# Designing an antibody Fv against a mycobacterial carrier domain

The target is the carrier domain of phthioceranic/hydroxyphthioceranic acid synthase from Mycobacterium bovis. The site spans its first helix, a later helix end with the loop that follows, and the C-terminal stretch.

Target sequence: DEWPARLRQLVAEQVSLILRRTVDPDRPLPEYGLDSLGALELRTRIETETGIRLAPKNVSATVRGLADHLYEQLAPDDAPAAALSSQ

Starting Fv: VH: EVQLVESGGGLVKPGGSLRLSCAASGFTLNPGQMHWVRQAPGKGLEWVSSIILTFGRSYYADSVKGRFTISRDNSGNSLFLQMNSLRVEDTAVYYCARLPSPRPSPDDRELNHNWGQGTLVTVSS VL: QSVLTQTPSASGTPGQRVTISCSGSRSILEEMEVYWFQQFPGAAPQLLIYRDDKRPSGVPARFSGSKSDTSASLAISGLRSEDEAHYYCAAAGSNLIRFVFGGGTKVTVL

In silico complex, binder last:
């Protein structure tokens, strides 16, 4: 089950569709020219593709950051037990 | 016409298994989210399971965790619920359902929601 | 225990306004969106209200939803005999990854 990797791939793909280029996942998207209209489009595309609502304040400036926020939203049943195994 | 049709219900003994199907027609299941909801005879609605089809990420009610598995046919337009270790309290009509996306499309055609008519599962000795 | 509590029944005469409540904790209702479903006997549920107060196309304007910090309400104005049904609230996070349903309210038209 590779769903976290597929989540990261989805985010990268949607960004590439908007910016028409491949981006460094750790480089801020505004440095590639993503403006406020582009950010709204990105949010809309991800919400449409997944049914996952994104709050504007939670949209990260990088592909990796956005994917990490989505992972945190989606993984409560997976992550809490495994991530807290040191307890 | 947009439809969801459940099948695979029937009579099964406690400890048995059933596989429910939900066939979509008039639309493509992916992308989006799908849900299984059940209703015991004479009782209210109870959420069972959900899947985010884009990633195959699934979620389960505590009452069914470890016994039920939601999945979809990668090449087909169908949703499944594999039900193992069935108990009498699993007796219910099982619905598959779609809820609206968080954002409607500009022309509102993508504000899609519908329920199937359900399939009855009876778990009895 | 149900996270959402609905009164079991409500009634009215034709033309009246009936209000159905759905109570929950502030943390749940503040972070989650409320949906309302109508279910006639022998039929599947149908969506009536989504995201607290929005009506899908085809749902009459006499149905309205609202939400406060600890409760949500469905109001039926101009009650008709065809409104006799069970009504369920549900709450879901913005990501729809988990649903909880209220216990349902049977509306009787006198």
């Amino acid at each position: 089950d590779e769903w976290p990797a597929r989540l990261r791939q989805l985010v990268a793909e949607q960004v590439s569709l908007i910016l028409r280029r491949t981006v460094d996942p750790d480089r801020p998207l505004p440095e590639y020219g993503l403006d406020s209209l582009g950010a709204l489009e990105l949010r809309t595309r991800i919400e449409t593709e997944t049914g996952i609502r994104l709050a504007p304040k939670n949209v990260s400036a990088t592909v990796r950051g956005l994917a990490d926020h989505l992972y945190e939203q989606l993984a409560p049943d997976d992550a809490p037990a495994a991530a807290l195994s040191s307890q | 016409e947009v439809q969801l049709v459940e099948s695979g219900g029937g009579l099964v003994k406690p400890g048995g298994s059933l596989r429910l199907s939900c066939a979509a027609s008039g639309f493509t299941l992916n992308p989006g989210q799908m849900h299984w909801v059940r209703q015991a005879p004479g009782k209210g609605l109870e959420w069972v399971s959900s899947i985010i089809l884009t990633f195959g990420r699934s979620y389960y009610a505590d009452s069914v965790k470890g016994r039920f598995t939601i999945s979809r046919d990668n090449s087909g337009n169908s949703l499944f619920l594999q039900m193992n270790s069935l108990r009498v309290e699993d007796t219910a009509v099982y619905y598959c359902a779609r809820l609206p996306s968080p954002r409607p499309s500009p022309d509102d055609r993508e504000l899609n929601h519908n329920w199937g008519q359900g399939t009855l599962v009876t778990v009895s000795s | 225990q149900s996270v959402l509590t609905q009164t079991p029944s409500a009634s009215g005469t034709p033309g009246q306004r009936v209000t159905i409540s759905c109570s929950g904790s502030r943390s749940i209702l503040e972070e989650m969106e409320v949906y309302w479903f109508q279910q006639f006997p022998g039929a599947a549920p149908q969506l009536l209200i989504y995201r607290d107060d929005k009506r899908p196309s085809g749902v009459p304007a006499r149905f309205s939803g609202s939400k406060s910090d600890t409760s949500a309400s469905l109001a039926i104005s101009g009650l008709r005999s065809e409104d006799e049904a069970h009504y369920y609230c549900a709450a879901a996070g913005s990501n729809l990854i988990r649903f909880v349903f209220g216990g349902g309210t049977k509306v009787t038209v006198l």

Numbering is sequential along each chain. Structures and outcomes alike are computed, with no assay behind them. Each round starts from the best design so far, and its swaps carry forward only where I say so.

## CDR-H1 and CDR-H2 against the helices

Let's talk about heavy-chain R57E + light-chain L96A. Arg57 rests against target Trp3 and hydrogen-bonds to the target's Leu74 backbone, while Leu96 grazes target Gly51. The pair is predicted to hurt binding badly, and no reliable pose emerges. Glutamate cannot donate that hydrogen bond and may be repelled by target Asp77, but either swap could be responsible.

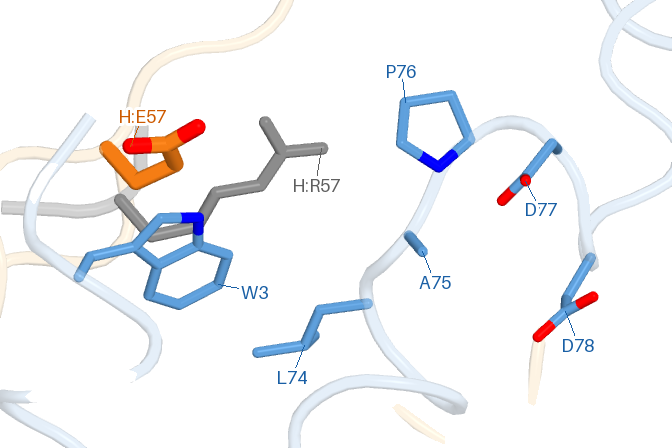
Heavy-chain R57E near target Trp3, Leu74 and Asp77, with the old side chain gray, the new one orange and target residues blue. Only one of the repeated predictions is pictured each time, with dashes for its possible hydrogen bonds; a bond that most other predictions lack is treated as absent in the text.

Round 2 tries heavy-chain P31S, where the proline leans on target Glu49. Modelled against the target, it gives a gain in affinity and becomes the best design so far. Serine only brushes Glu49, so contacts don't explain the gain; losing the rigid ring may let CDR-H1 settle more comfortably.

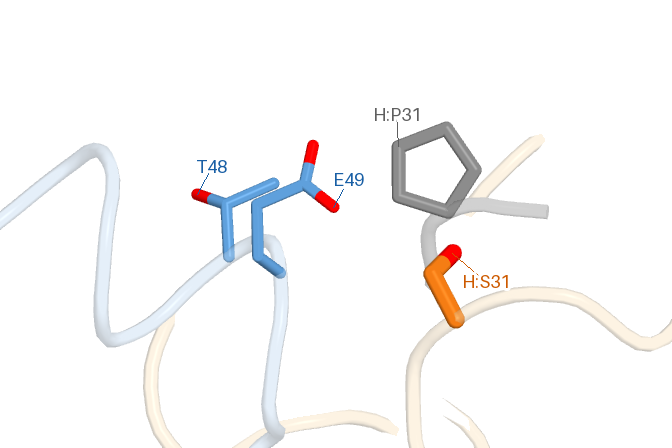
Heavy-chain P31S beside target Thr48 and Glu49.

In round 3, the change is heavy-chain F55Y + light-chain R98L. Phe55 nestles among target Trp3, Arg6, Leu7, Leu10, Thr50 and Leu74, while Arg98 skims target Pro76 and Leu84. The predicted outcome for binding is a steep decline, with no dependable pose. A hydroxyl may be costly to bury in this greasy pocket, though the light-chain swap could also contribute.

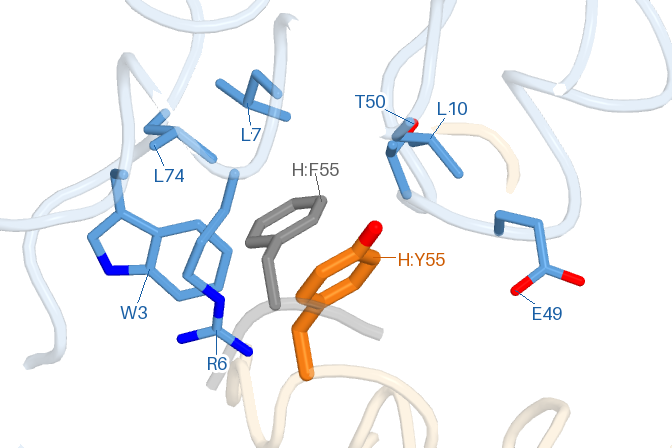
Heavy-chain F55Y among target Trp3, Arg6, Leu7, Leu10 and Leu74.

## CDR-H3 and the interface rim

Round 4 is heavy-chain S101V, replacing a serine that just reaches target Gly51. Computationally, this variant binds unfavorably compared with the best design so far. Valine sits more snugly on Gly51, but heavy-chain Arg103 loses its salt bridge to target Glu47, and heavy-chain Arg57 its hydrogen bond to the target's Ala75 backbone. The added packing probably fails to repay those losses.

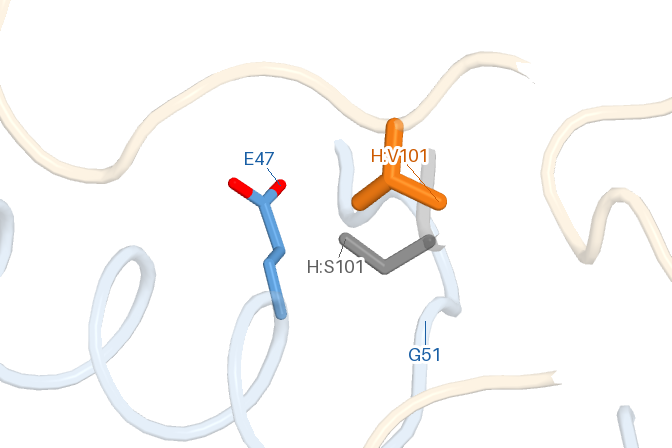
Heavy-chain S101V near target Glu47 and Gly51.

Heavy-chain E110F, in round 5, replaces a glutamate with no lasting target contact. The prediction is that it may render the Fv far less potent at binding, and the complex has no trustworthy pose. No direct contact accounts for this, so an effect on CDR-H3 shape is only a guess.

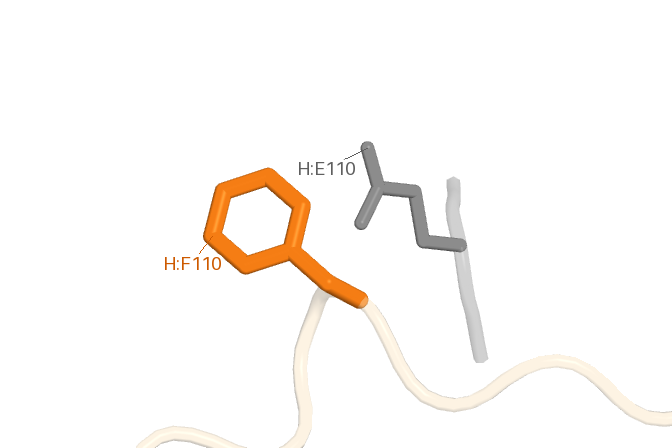
Heavy-chain E110F laid onto the earlier design's pose, with no target residue close enough to draw.

Let's take heavy-chain S58N for round 6. This serine also lacks a steady partner on the target. The swap is predicted to hurt binding. Asparagine grazes target Asp77, while heavy-chain Phe55 and Arg57 lose their packing and hydrogen bond, respectively, with target Leu74. It likely disturbs how CDR-H2 presents those neighbors.

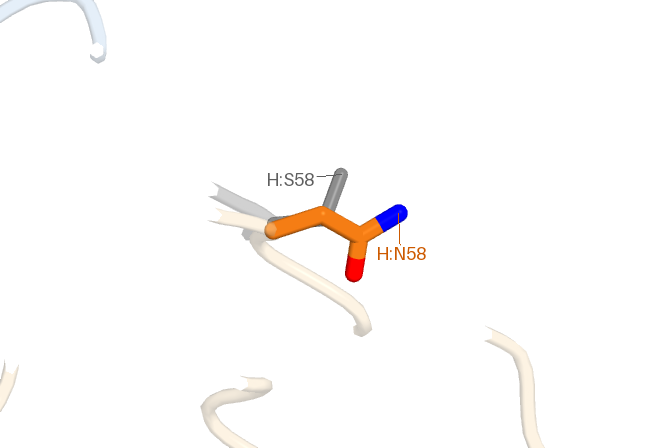
Heavy-chain S58N, with no target residue in drawing range.

Round 7 brings heavy-chain D108T, at an aspartate that stays clear of the target. Its computed affinity shows essentially no change. Threonine stays clear too, but the pose shifts: heavy-chain Gly32 gains a backbone hydrogen bond to target Thr48, while heavy-chain Phe55 leaves target Thr50 and Leu74. Gains and losses apparently cancel.

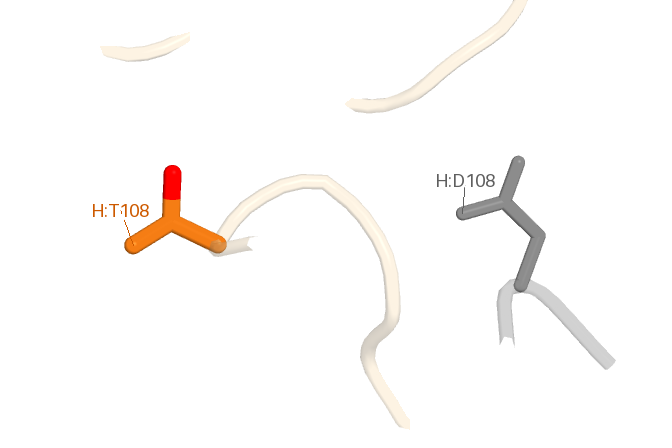
Heavy-chain D108T with the old binder laid onto the new pose and no target residue near enough to show.

## Around target Thr50 and the first helix

The change in round 8 is heavy-chain I52Y. This isoleucine touches the target's own Ile52 and Leu74. The expected outcome for binding is a sharp decline, with no convincing pose. A long aromatic side chain probably cannot fit where the compact isoleucine does.

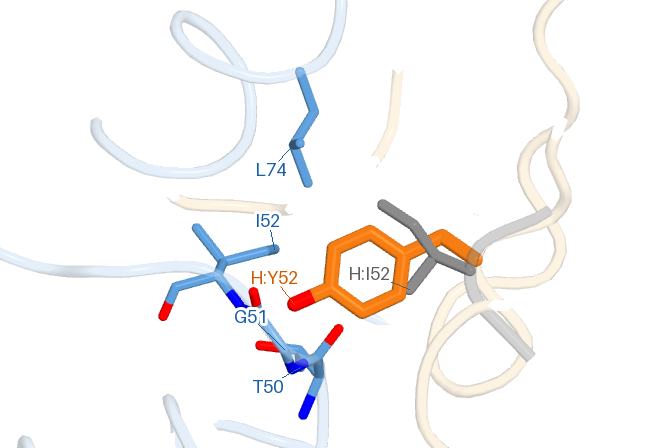
Heavy-chain I52Y laid onto the earlier design's pose, near target Thr50, Ile52 and Leu74.

Round 9 tests heavy-chain F55L, replacing the ring in the pocket lined by target Trp3, Arg6, Leu7, Leu10, Thr50 and Leu74. Computationally, it binds favorably and becomes the best design so far. The pose shifts, with Leu55 against target Leu7 and Leu10 and its backbone hydrogen-bonded to target Arg6. Several contacts to target Leu74 disappear, so a smaller hydrophobic group seems to win on fit rather than breadth of contact.

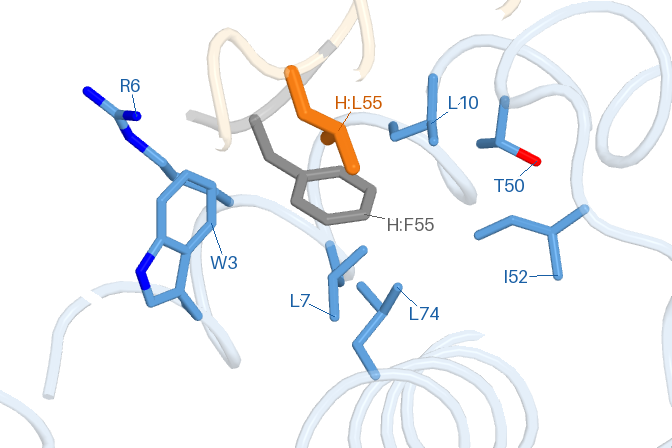
Heavy-chain F55L among target Trp3, Arg6, Leu7, Leu10 and Leu74.

Round 10 pairs heavy-chain G32Y + S105G. Gly32 forms a backbone-to-backbone hydrogen bond with target Glu49, while Ser105 has no regular contact. Together they may render the Fv much less potent at binding, as modelled. Neither new residue holds the target, and the pose moves. Heavy-chain Ser31 loses target Glu49, and heavy-chain Gln33 and Ile52 lose target Thr50, despite regained contacts at target Leu74. Tyrosine may pry CDR-H1 away, but the pair cannot establish that.

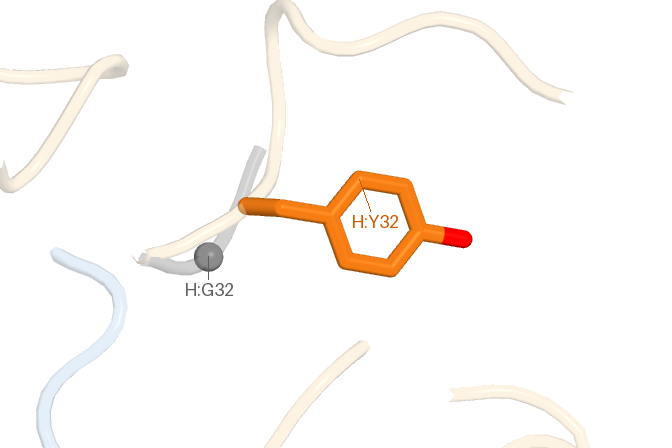
Heavy-chain G32Y with the old binder laid onto the new pose and no target residue within drawing distance.

Now let's talk about heavy-chain G32T alone in round 11, replacing the same glycine bonded to target Glu49. It is predicted to hurt binding severely. That backbone bond disappears, as does the contact between heavy-chain Ser31 and Glu49. Tyrosine and threonine give the same losses, suggesting that this close approach needs glycine's small size or backbone freedom.

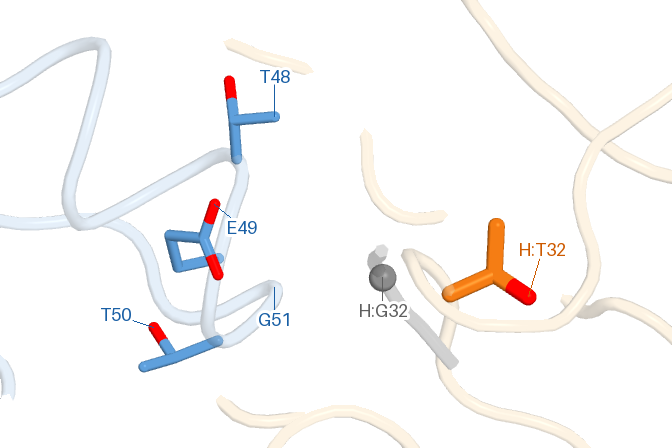
Heavy-chain G32T beside target Thr48, Glu49, Thr50 and Gly51.

Round 12 is heavy-chain I52R, where the isoleucine now rests on target Thr50. The variant shows a large predicted loss in affinity and finds no credible pose. Like tyrosine, arginine is probably too long here, and it also brings charge into a largely nonpolar spot.

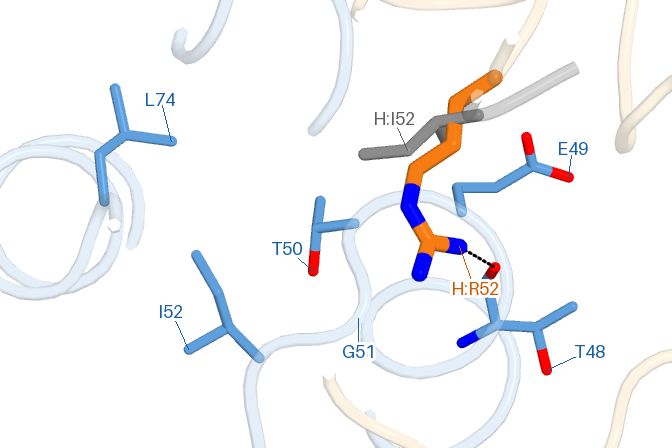
Heavy-chain I52R near target Thr50, Gly51, Ile52 and Leu74.

For round 13, the change is heavy-chain I52F + P102E. Ile52 contacts target Thr50, and Pro102 lies against target Arg53. The computed outcome for binding is a major decline, and the pose is unresolved. Glutamate might seem a natural partner for Arg53, but its effect can't be separated out. The result fits the pattern of large residues faring poorly at heavy-chain position 52.

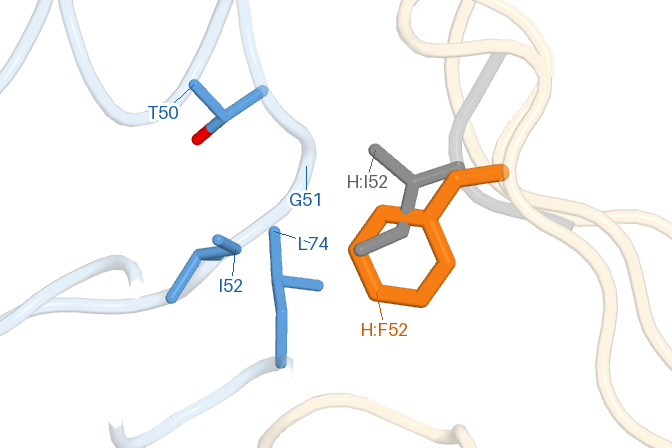
Heavy-chain I52F near target Thr50, Ile52 and Leu74.

Round 14 makes heavy-chain L55K, replacing the leucine that touches target Leu7 and Leu10 and bonds through its backbone to target Arg6. Computationally, it binds very unfavorably, without a settled pose. Lysine would put a positive charge among leucines and beside Arg6, which is likely costly on both grounds.

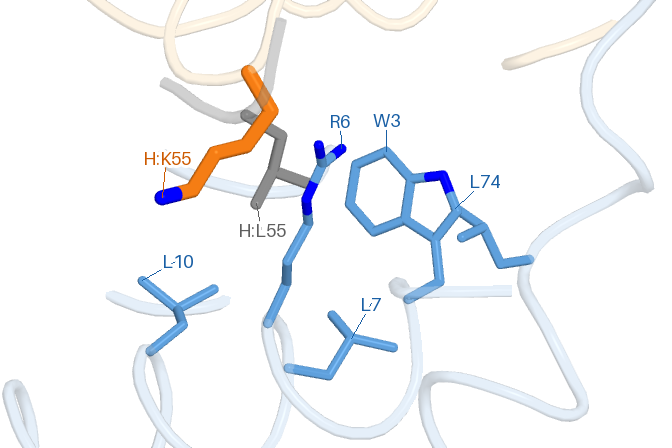
Heavy-chain L55K near target Arg6, Leu7 and Leu10.

## The CDR3 loops and the CDR-H2 tip

Heavy-chain P102Y, in round 15, replaces the proline lying against target Arg53. It is expected to leave the Fv about equally potent at binding. Tyrosine keeps that contact, suggesting room for a larger ring but no reward for it.

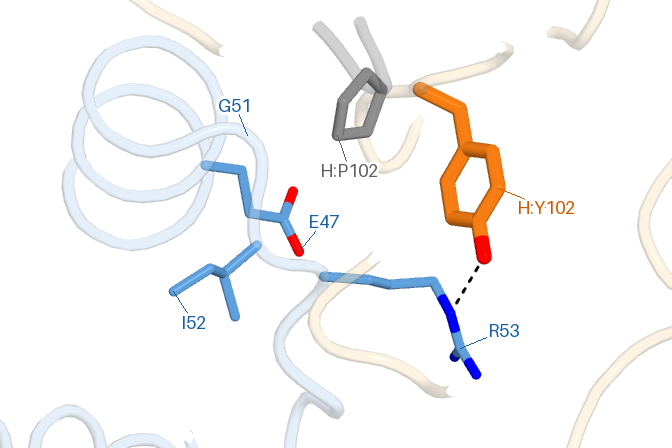
Heavy-chain P102Y near target Glu47, Gly51 and Arg53.

Let's look at heavy-chain L55Q + P102Y in round 16. Leu55 engages target Arg6, Leu7 and Leu10, and Pro102 meets target Arg53. The pair is predicted to hurt binding greatly, leaving no reliable pose. Since P102Y alone is neutral, glutamine is the likely cause: even an uncharged polar group seems unwelcome in this pocket.

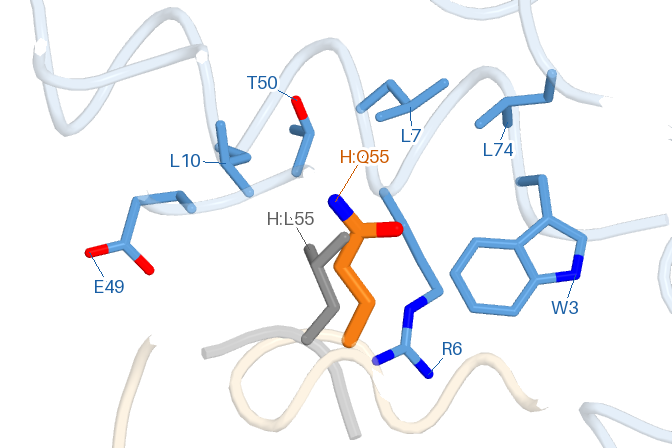
Heavy-chain L55Q among target Trp3, Arg6, Leu7 and Leu10.

Round 17 combines heavy-chain L55I + E110F. Leu55 again starts at target Arg6, Leu7 and Leu10, and Glu110 has no steady contact. Modelled against the target, the variant gives a large gain in affinity and becomes the best design so far.

Ile55 fits against all those pocket residues, and neighboring heavy-chain Thr54 now makes the backbone hydrogen bond to target Arg6. Heavy-chain Ile52 and Arg57 recover target Leu74, although heavy-chain Lys65 loses a salt bridge to target Asp78 and light-chain Asn95 a hydrogen bond to target Gln73. Phe110 stays off the target. Isoleucine may seat CDR-H2 better, but it is never tested alone, and E110F's poor showing in round 5 comes from a different background, so neither swap can take sole credit.

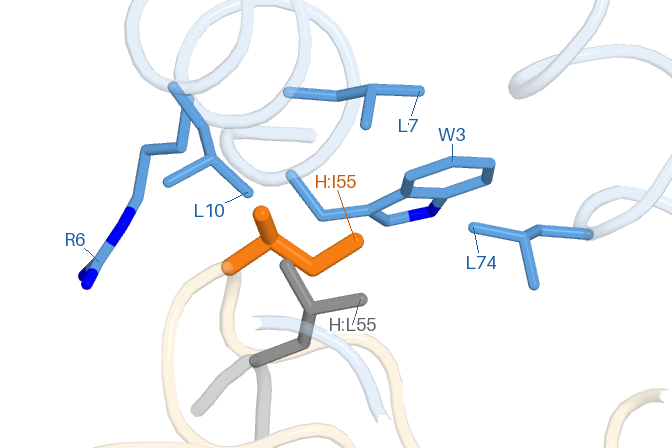
Heavy-chain L55I near target Arg6, Leu7, Leu10 and Leu74.

In round 18, the change is light-chain G93D, at a glycine with no consistent target contact. The predicted outcome for binding is no real change. Aspartate reaches target Pro80 and light-chain Asn95 regains its bond to target Gln73, but light-chain Ser94 stops packing against target Arg53 and heavy-chain Thr54 loses its bond to target Arg6. It looks like an even trade.

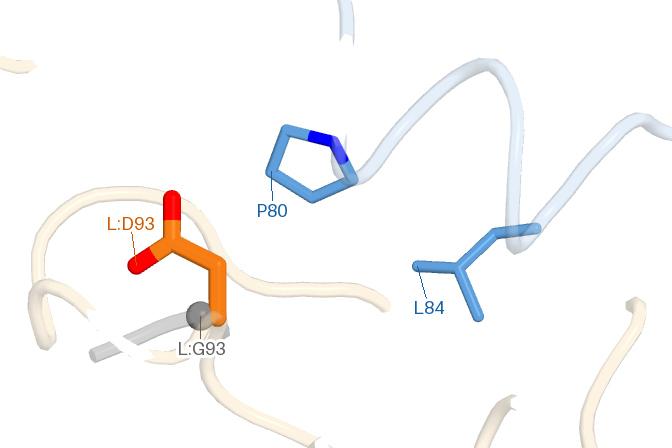
Light-chain G93D near target Pro80 and Leu84.

## What this surface wants from a binder

The overall best is the round 17 design, carrying heavy-chain P31S + F55I + E110F relative to the start. It has a confidently modelled interface and is predicted to bind far better than the starting Fv.

Final Fv: VH: EVQLVESGGGLVKPGGSLRLSCAASGFTLNSGQMHWVRQAPGKGLEWVSSIILTIGRSYYADSVKGRFTISRDNSGNSLFLQMNSLRVEDTAVYYCARLPSPRPSPDDRFLNHNWGQGTLVTVSS VL: QSVLTQTPSASGTPGQRVTISCSGSRSILEEMEVYWFQQFPGAAPQLLIYRDDKRPSGVPARFSGSKSDTSASLAISGLRSEDEAHYYCAAAGSNLIRFVFGGGTKVTVL

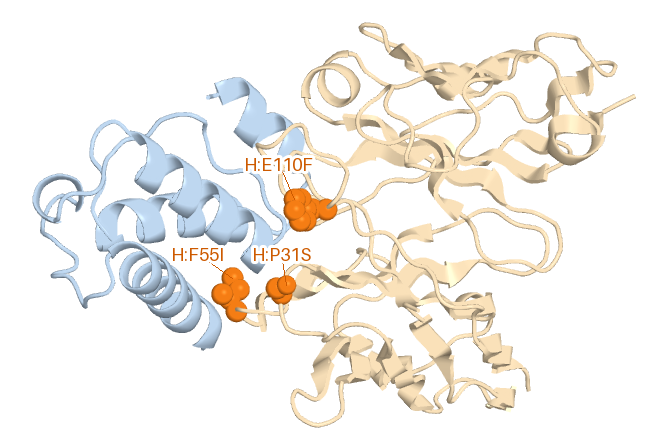
The whole final complex, target pale blue and binder pale orange, with side chains that differ from the start as orange spheres.

The predictions favor a branched aliphatic residue at heavy-chain position 55, against target Arg6, Leu7 and Leu10, and isoleucine at heavy-chain 52, against target Thr50 and Leu74. In heavy-chain CDR-H1 they favor serine over proline at 31 and glycine at 32, with Gly32 and Gln33 hydrogen-bonding to the target backbone from Glu49 to Gly51.

They also support keeping heavy-chain Arg57, which in the final model lies on target Trp3, bonds to the target's Leu74 and Ala75 backbone and forms a salt bridge with target Asp77. Target Arg53 is held by light-chain Glu33 and Ser94, both untested, and by heavy-chain position 102, where proline or tyrosine serves.

In the heavy chain, the predictions argue against polar or charged groups at 55, long or aromatic ones at 52, and added bulk at 32. Extra contact at the rim brings no predicted gain here when it costs hydrogen bonds or salt bridges elsewhere, and even positions away from the target can change how the Fv sits.